# Nanobody design against ribosomal silencing factor RsfS

The target is RsfS from Verrucomicrobiota: MANKPTRSHDPETLRVLSAIRAALEDKKAEDIVMLDVGEKSSITNYLVLATGTSEPHLRALRIEVDRVLDETGTEILGRDAEPGSGWVVVDAFDIMVHVFLPEMRAHYQIERLWGDAAALSAEEVGASLR

The starting nanobody, numbered sequentially along its chain: QVQLVESGGGLVQAGGSLRLSCAASGRTAGILSMGWFRQAPGKEREFVAAITRSGGSTYYADSVKGRFTISRDNAKNTVYLQMNSLKPEDTAVYYCAAGLILSERRFTPENVLYWGQGTQVTVSS

Computed backbone of the complex, before any changes:
């Protein structure tokens, strides 16, 4: 099995990230953050974090993420999307997407695990789509 | 930090049952998927079973499917491994393992963030 990419921003992965961001923005997710964690994590290369306002909103956001991953041909390795949990995760190997209710995001502060990870801007991700 | 404490190991006759517990403590314990690895003397540590943080997905090594059941109590941040129809081949140190967002393919030793100290299971013939 090939090792996950380290350091380079694979153009196809950036396209998937851009599509995920756009879908989350379209569905009014809040506080969308994308982190390059490839140097800090053995598990994945990119984290996408977002906040939804209610359990139905989390479900809608997860459905949109699933749609993007399906449309881009990106394999989903696993999910944790139990209703009522306040937190949804989609594992797409090079990308992990986390969507939280605000209280769960504030409580766990998962992005602190990678403190200095480089945030990706919308421009960086959008450029790969052109 | 997260600490993992296993309990429930022991000596049992072949065909018997044991139930292992692993209690996780620490502020971020509630975000972890958890599972079990085992290591027999002279062998590599091998995957046994895993459960996602919410309990919505479970995964098993082929060698234990149908005999072992993993479950969790999120109020206690505790996972359980019910081991039925035990065989001498199941003899090993069982290690609780925890990590972020683990699928079956990701629940490998190098992706584990926290390990327990292990509990011995011995199955006599």
């Amino acid at each position: 099995m090939a090792n996950k990419p380290t350091r380079s921003h694979d153009p196809e992965t950036l396209r998937v990230l851009s599509a995920i961001r756009a879908a989350l923005e379209d569905k009014k997710a809040e506080d969308i953050v994308m982190l390059d964690v490839g140097e800090k994590s053995s598990i994945t290369n990119y984290l996408v974090l977002a906040t939804g306002t209610s359990e139905p909103h989390l479900r809608a956001l997860r459905i949109e993420v699933d749609r993007v991953l399906d449309e881009t041909g990106t394999e989903i390795l696993g999910r944790d999307a139990e209703p009522g949990s306040g937190w949804v995760v989609v594992d797409a190997f090079d990308i992990m997407v986390h969507v939280f209710l605000p209280e769960m995001r504030a409580h766990y502060q998962i992005e602190r695990l990678w403190g200095d990870a480089a945030a990706l801007s919308a421009e960086e991700v959008g450029a790969s789509l052109r | 930090q997260v600490q993992l404490v296993e309990s429930g190991g022991g000596l049992v006759q072949a065909g018997g049952s044991l139930r292992l517990s692993c209690a996780a403590s620490g502020r971020t314990a509630g975000i972890l998927s958890m599972g079990w690895f085992r290591q027999a003397p002279g062998k590599e540590r091998e995957f046994v079973a895993a459960i996602t943080r919410s309990g919505g997905s479970t995964y098993y090594a082929d060698s234990v499917k149908g005999r072992f059941t993993i479950s969790r109590d999120n109020a206690k941040n505790t996972v359980y491994l019910q081991m039925n129809s035990l065989k001498p081949e199941d003899t090993a140190v069982y290690y609780c393992a925890a990590g972020l967002i683990l699928s079956e393919r990701r629940f490998t030793p190098e992706n584990v963030l926290y390990w327990g100290q292990g509990t011995q299971v011995t199955v006599s013939s």

All structures and binding effects here are computed estimates, untested by experiment.

## The binder's CDRs at target I43 and L77 to D80

The first mutant combines T52->H and N111->W. Binder T52, in CDR2, grazes target D80, while N111, in CDR3, hydrogen-bonds to target S42 and rests against target I43. In the presence of these substitutions, predicted binding appears diminished. No reliable pose emerges. Tryptophan may be too bulky to replace the small polar amide, but its effect cannot be separated from the histidine's. The starting design remains the parent.

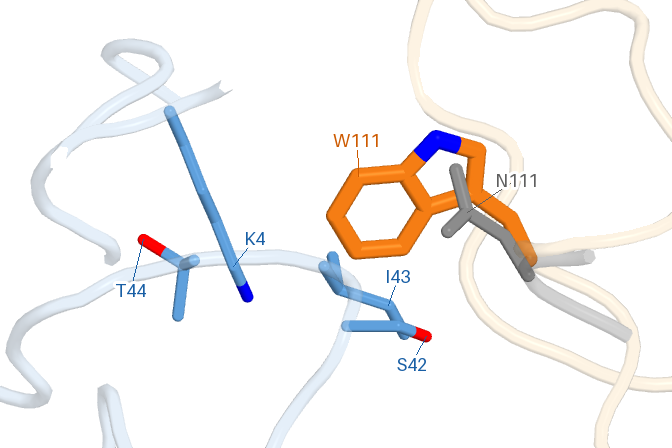
Binder N111->W overlaid on the parent's pose near target S42 and I43, with the old side chain gray, the new one orange and target residues blue. In every panel, a dashed line is a polar contact in that particular model; the text goes by what most predictions agree on, which may be fewer bonds.

The next mutant pairs T52->N, again beside target D80, with S103->G, which removes a CDR3 side chain lying against target L77. The model says the pair weakens the interface, and neither is kept. The binder cannot be placed with confidence, so contacts do not reveal which change is responsible.

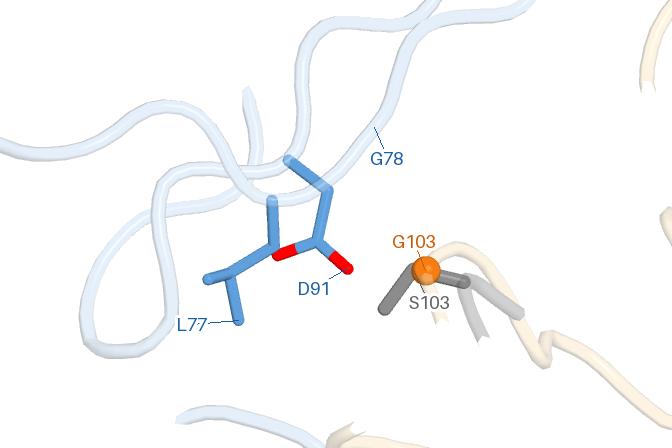
Binder S103->G beside target L77, G78 and D91.

A29->S in CDR1 comes with L102->I and L113->A in CDR3. None of these three binder residues has a steady target contact in the parent. Where the substitutions are made, predicted affinity climbs, and this mutant becomes the parent. Binder S29 now meets target Y108, I102 lies across target G78, R79, D80, V89 and D91, and A113 stays uninvolved.

The pose also shifts. Binder I31 leaves target W87 and Y108, binder L32 reaches target W87 and H98, and binder I101 meets target I43, while binder R106 stops packing against target D91. Isoleucine, branched close to the backbone, plausibly fits these target strands well, though its contribution is not isolated.

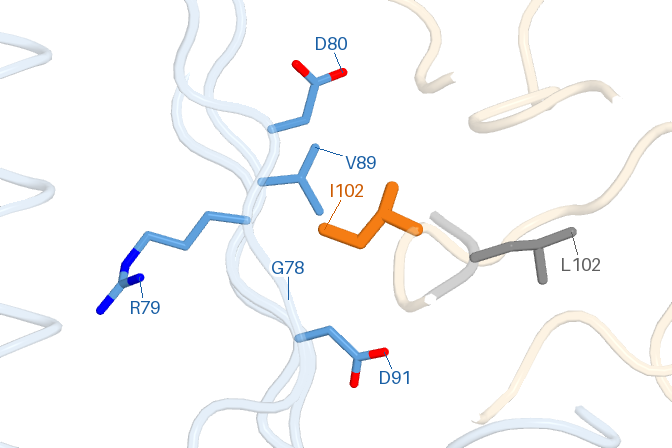
Binder L102->I with target G78, R79, D80, V89 and D91.

## Around target I43, I110 and L113

L100->F changes a single CDR3 residue that only brushes target I43 and M96. With this substitution, modeled binding appears enhanced, and F100 is carried forward. The ring contacts target I43 and L113, and binder S103 gains hydrogen bonds to the backbone of target L77 and G78. In exchange, binder R53 loses its salt bridge to target D80 and its hydrogen bond to target W87, and binder S54 loses a backbone bond to target D80. In this parent, the larger side chain may help by reaching more hydrophobic surface and reseating CDR3.

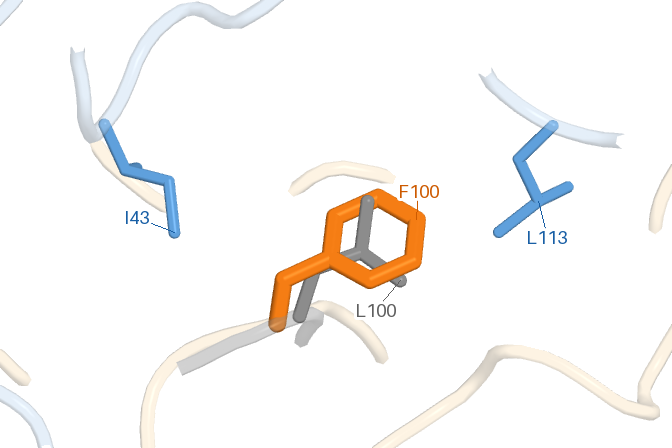
Binder L100->F with target I43 and L113.

Two CDR1 substitutions follow, R27->K and G30->L. Binder R27 skims target R112, and G30 sits at the edge of target I110 and L113. The model has the interface weakening, so the parent stands. Binder K27 holds no steady contact, although L30 settles against target I110 and L113 and binder S54 regains its backbone bond to target D80. These contacts do not readily explain the decline; one possibility is that the loop benefits from glycine's flexibility.

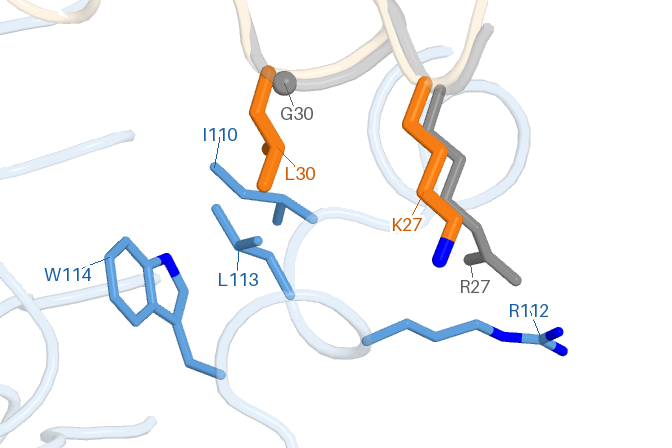
Binder G30->L and R27->K near target I110, R112, L113 and W114.

## The target's strand face and flanking loops

G30->L is next combined with I102->L. Binder G30 lightly touches target I110 and L113, while I102 covers target R79, D80, V89 and D91. Where both are made, predicted affinity falls sharply, and the mutant is dropped. It has no dependable pose. Leucine is about as hydrophobic as isoleucine but branches farther out, so shape may matter at position 102, with L30 possibly adding to the loss.

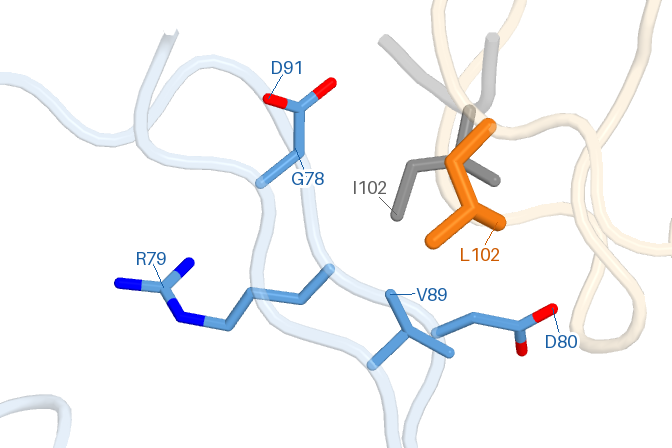
Binder I102->L against target G78 to D80, V89 and D91.

F100->M and I102->K replace the binder's ring against target I43 and L113 and its isoleucine on the strands around target V89. In their presence, computed binding appears greatly diminished, and the parent is unchanged. No convincing complex forms. Although target D80 and D91 are acidic, a long, charged lysine may be a poor substitute for compact packing. The methionine could also contribute.

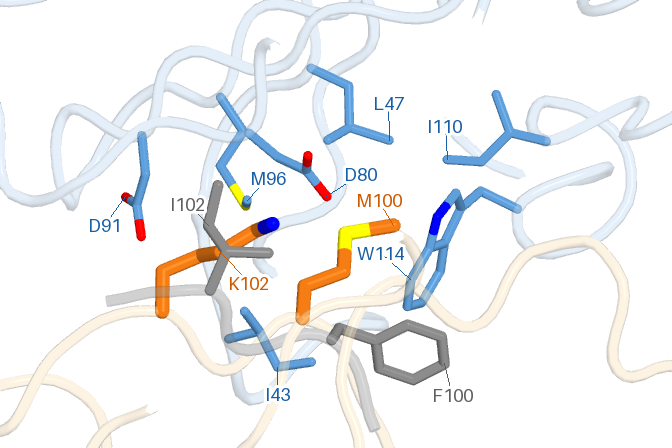
Binder I102->K and F100->M among target I43, D80, D91 and M96.

Another mutant carries L32->I in CDR1 and E110->I in CDR3. Binder L32 nestles against target W87, V89 and H98, whereas E110 just reaches target N3. The model says these substitutions weaken the interface, and both are discarded. Binder I32 retains only target W87, the isoleucine at binder position 110 grazes target S42, and binder S103 loses its hydrogen bonds to target L77 and G78. Leucine's branching probably spans the patch better at position 32.

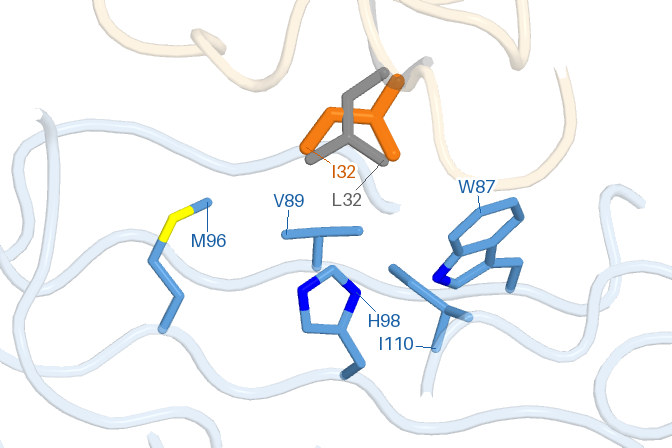
Binder L32->I with target W87, V89 and H98.

S54->R, R105->F and T108->P arrive together. In CDR2, S54 hydrogen-bonds to target D80 and contacts target E82. In CDR3, R105 forms a salt bridge with target E75, and T108 brushes target N3. With all three made, predicted affinity drops steeply, and none is retained. The pose is uncertain. Phenylalanine cannot keep the salt bridge, arginine may crowd the serine's site, and proline restricts the backbone, so any of them could be at fault.

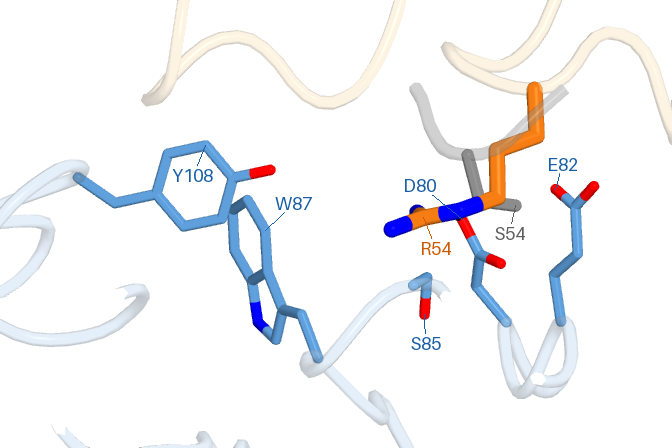
Binder S54->R near target D80, E82, S85 and W87.

T52->P, I102->L and N111->D alter binder residues that rest, respectively, on target D80, the strands around target V89, and target I43. In the presence of this set, modeled binding appears much diminished, so the parent stays. The model finds no trustworthy placement. A second large loss involving L102 casts suspicion on it, but proline could distort CDR2, and aspartate would bring charge to a hydrophobic contact.

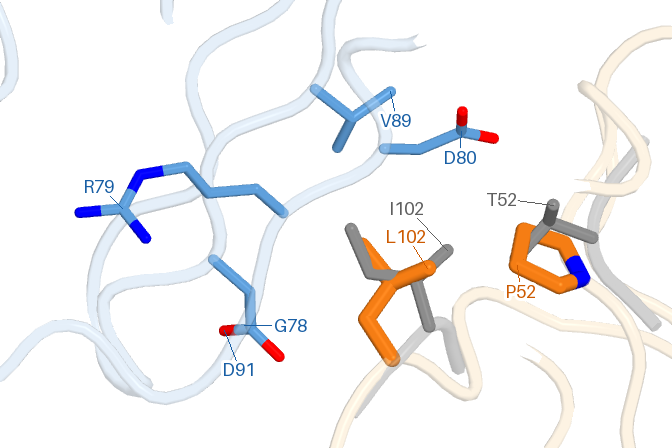
Binder I102->L and T52->P with target G78 to D80, V89 and D91.

## CDR2 and CDR3 along target L77 to D80

S57->K in CDR2 accompanies G99->F and I101->A in CDR3. Binder S57 grazes target R79, G99 has no steady partner, and I101 leans on target I43. The model says the combination strengthens the interface, making it the new parent. Binder K57 hydrogen-bonds to the backbone of target R79, and binder R106 gains a bond to the backbone of target F93. Binder F99 makes no lasting target contact, and A101 only skims target I43. Lysine's reach may explain the gain, though the other two substitutions could act by reshaping CDR3.

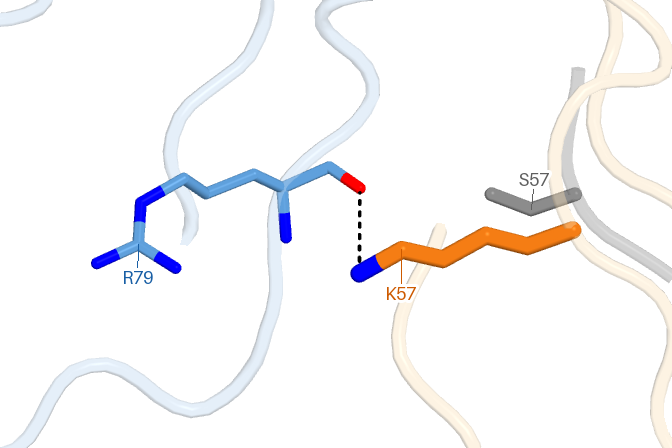
Binder S57->K beside target R79.

The next mutant has R53->W, K57->S and I102->L. Binder R53 lies against target W87, K57 bonds to target R79, and I102 spans target G78 to D80, V89 and D91. Where these are made, expected affinity plunges, and the parent is retained. No pose is well supported. L102 again accompanies a large loss, but removing the lysine and adding a bulky ring at position 53 are also plausible causes.

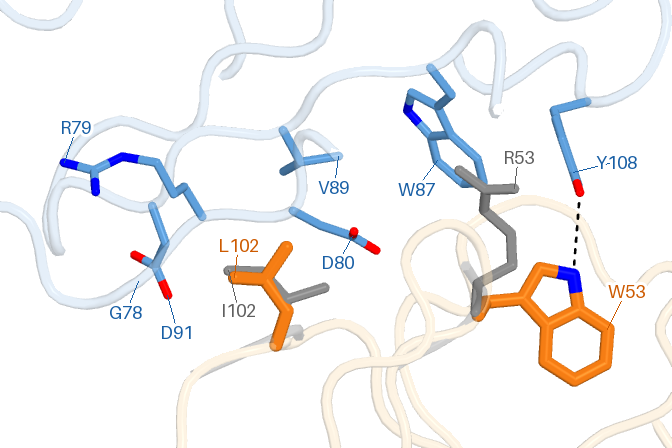
Binder I102->L and R53->W near target D80, W87, V89 and D91.

F100->L is paired with S103->G. In this parent, binder F100 only brushes target I43 and M96, while S103 contacts target L77 and hydrogen-bonds to target D91 and the backbone of target G78. With the pair present, predicted binding appears enhanced, and both are carried forward. Binder L100 keeps the same light contacts, and G103 grazes target L77 and G78. New hydrogen bonds run from the backbones of binder R53 and I102 to target D80 and D91, respectively. Binder K57 loses its bond to target R79, and binder I102 and R106 no longer pack against target D91.

Removing the serine may free target D91 to bond with the binder's backbone, while the ring has little packing left to lose. S103->G fares worse alongside T52->N in the starting design, so any benefit may depend on its surroundings.

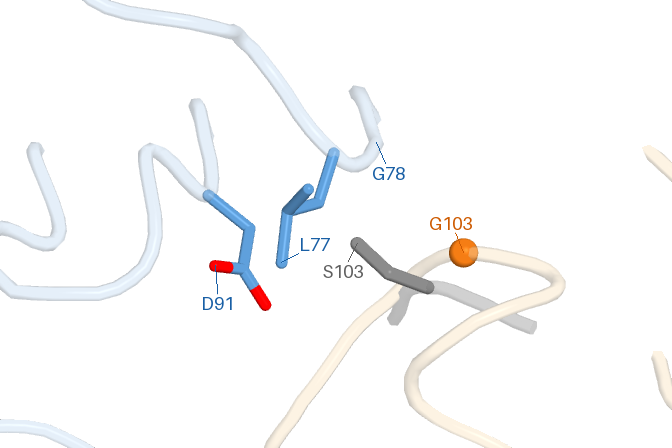
Binder S103->G with target L77, G78 and D91.

## The patches at target W87 and L77

L32->Q and S54->D change two anchoring residues. Binder L32 touches target W87, V89 and H98, and S54 bonds to target D80 through both backbone and side chain while contacting target E82. The model says the interface weakens severely, and neither is kept. Without a reliable pose the cause is uncertain, but glutamine would make a hydrophobic contact polar, and aspartate would face two acidic residues.

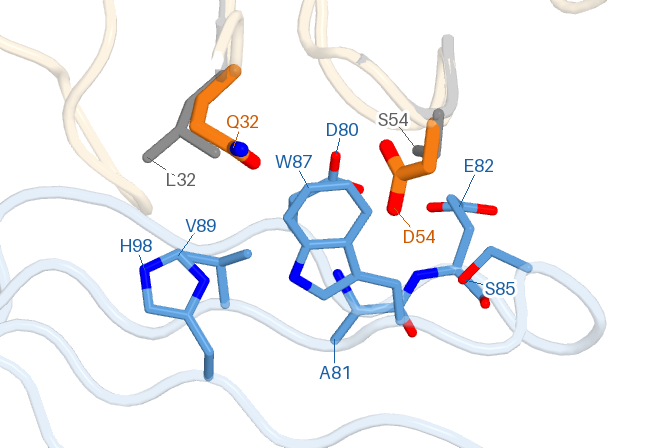
Binder L32->Q and S54->D overlaid on the parent's pose near target D80, E82, W87, V89 and H98.

E104->P replaces a CDR3 residue in marginal contact with target L77. Where it is made, predicted affinity is essentially preserved, and the parent stays. Binder P104 is just as peripheral, though neighboring R105 gains packing against target L77. The glutamate seems to contribute little, and the loop apparently tolerates proline here.

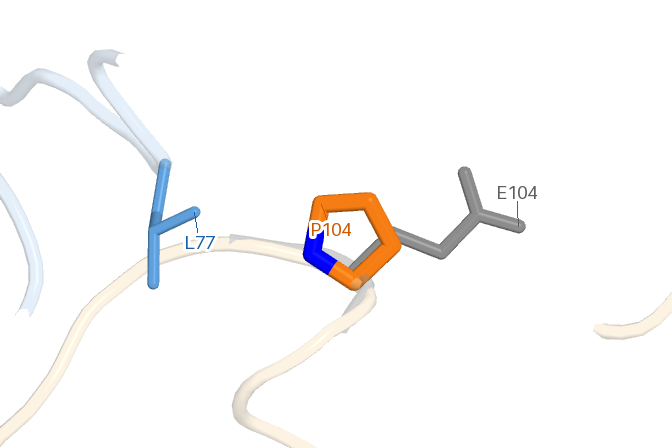
Binder E104->P beside target L77.

## What RsfS wants from a binder

The best design is the mutant made by F100->L and S103->G. It has a confidently modeled interface and is predicted to bind far better than the start, from which it differs by A29->S, S57->K, G99->F, I101->A, L102->I, S103->G and L113->A.

Its sequence: QVQLVESGGGLVQAGGSLRLSCAASGRTSGILSMGWFRQAPGKEREFVAAITRSGGKTYYADSVKGRFTISRDNAKNTVYLQMNSLKPEDTAVYYCAAFLAIGERRFTPENVAYWGQGTQVTVSS

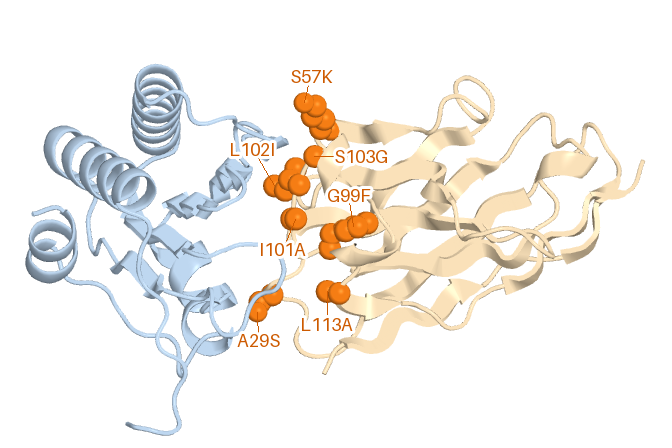
The whole final complex, with the target pale blue, the binder pale orange and side chains that differ from the start as orange spheres.

The predictions favor precisely shaped hydrophobic side chains on the target's strands: binder I102 over target G78 to D80 and V89, and binder L32 against target W87, V89 and H98. Around them, they favor small polar residues, with binder T52 and S54 at target D80 and binder S29 at target Y108. Binder R53 rests on target W87, and binder R105 and R106 form salt bridges with target E75 and D91. Binder R106 also bonds to the backbone of target I43 and F93, while binder N111 lies against target I43. Choices at binder positions 100 and 103 appear to depend on context.

The predictions disfavor mutants with leucine or lysine at binder position 102, isoleucine or glutamine at 32, leucine at 30, a charge at 54, or replacements for T52 or N111. Each of these appears only alongside other substitutions, so the individual warnings are inferences, with leucine at 102 the most often associated with a large predicted loss.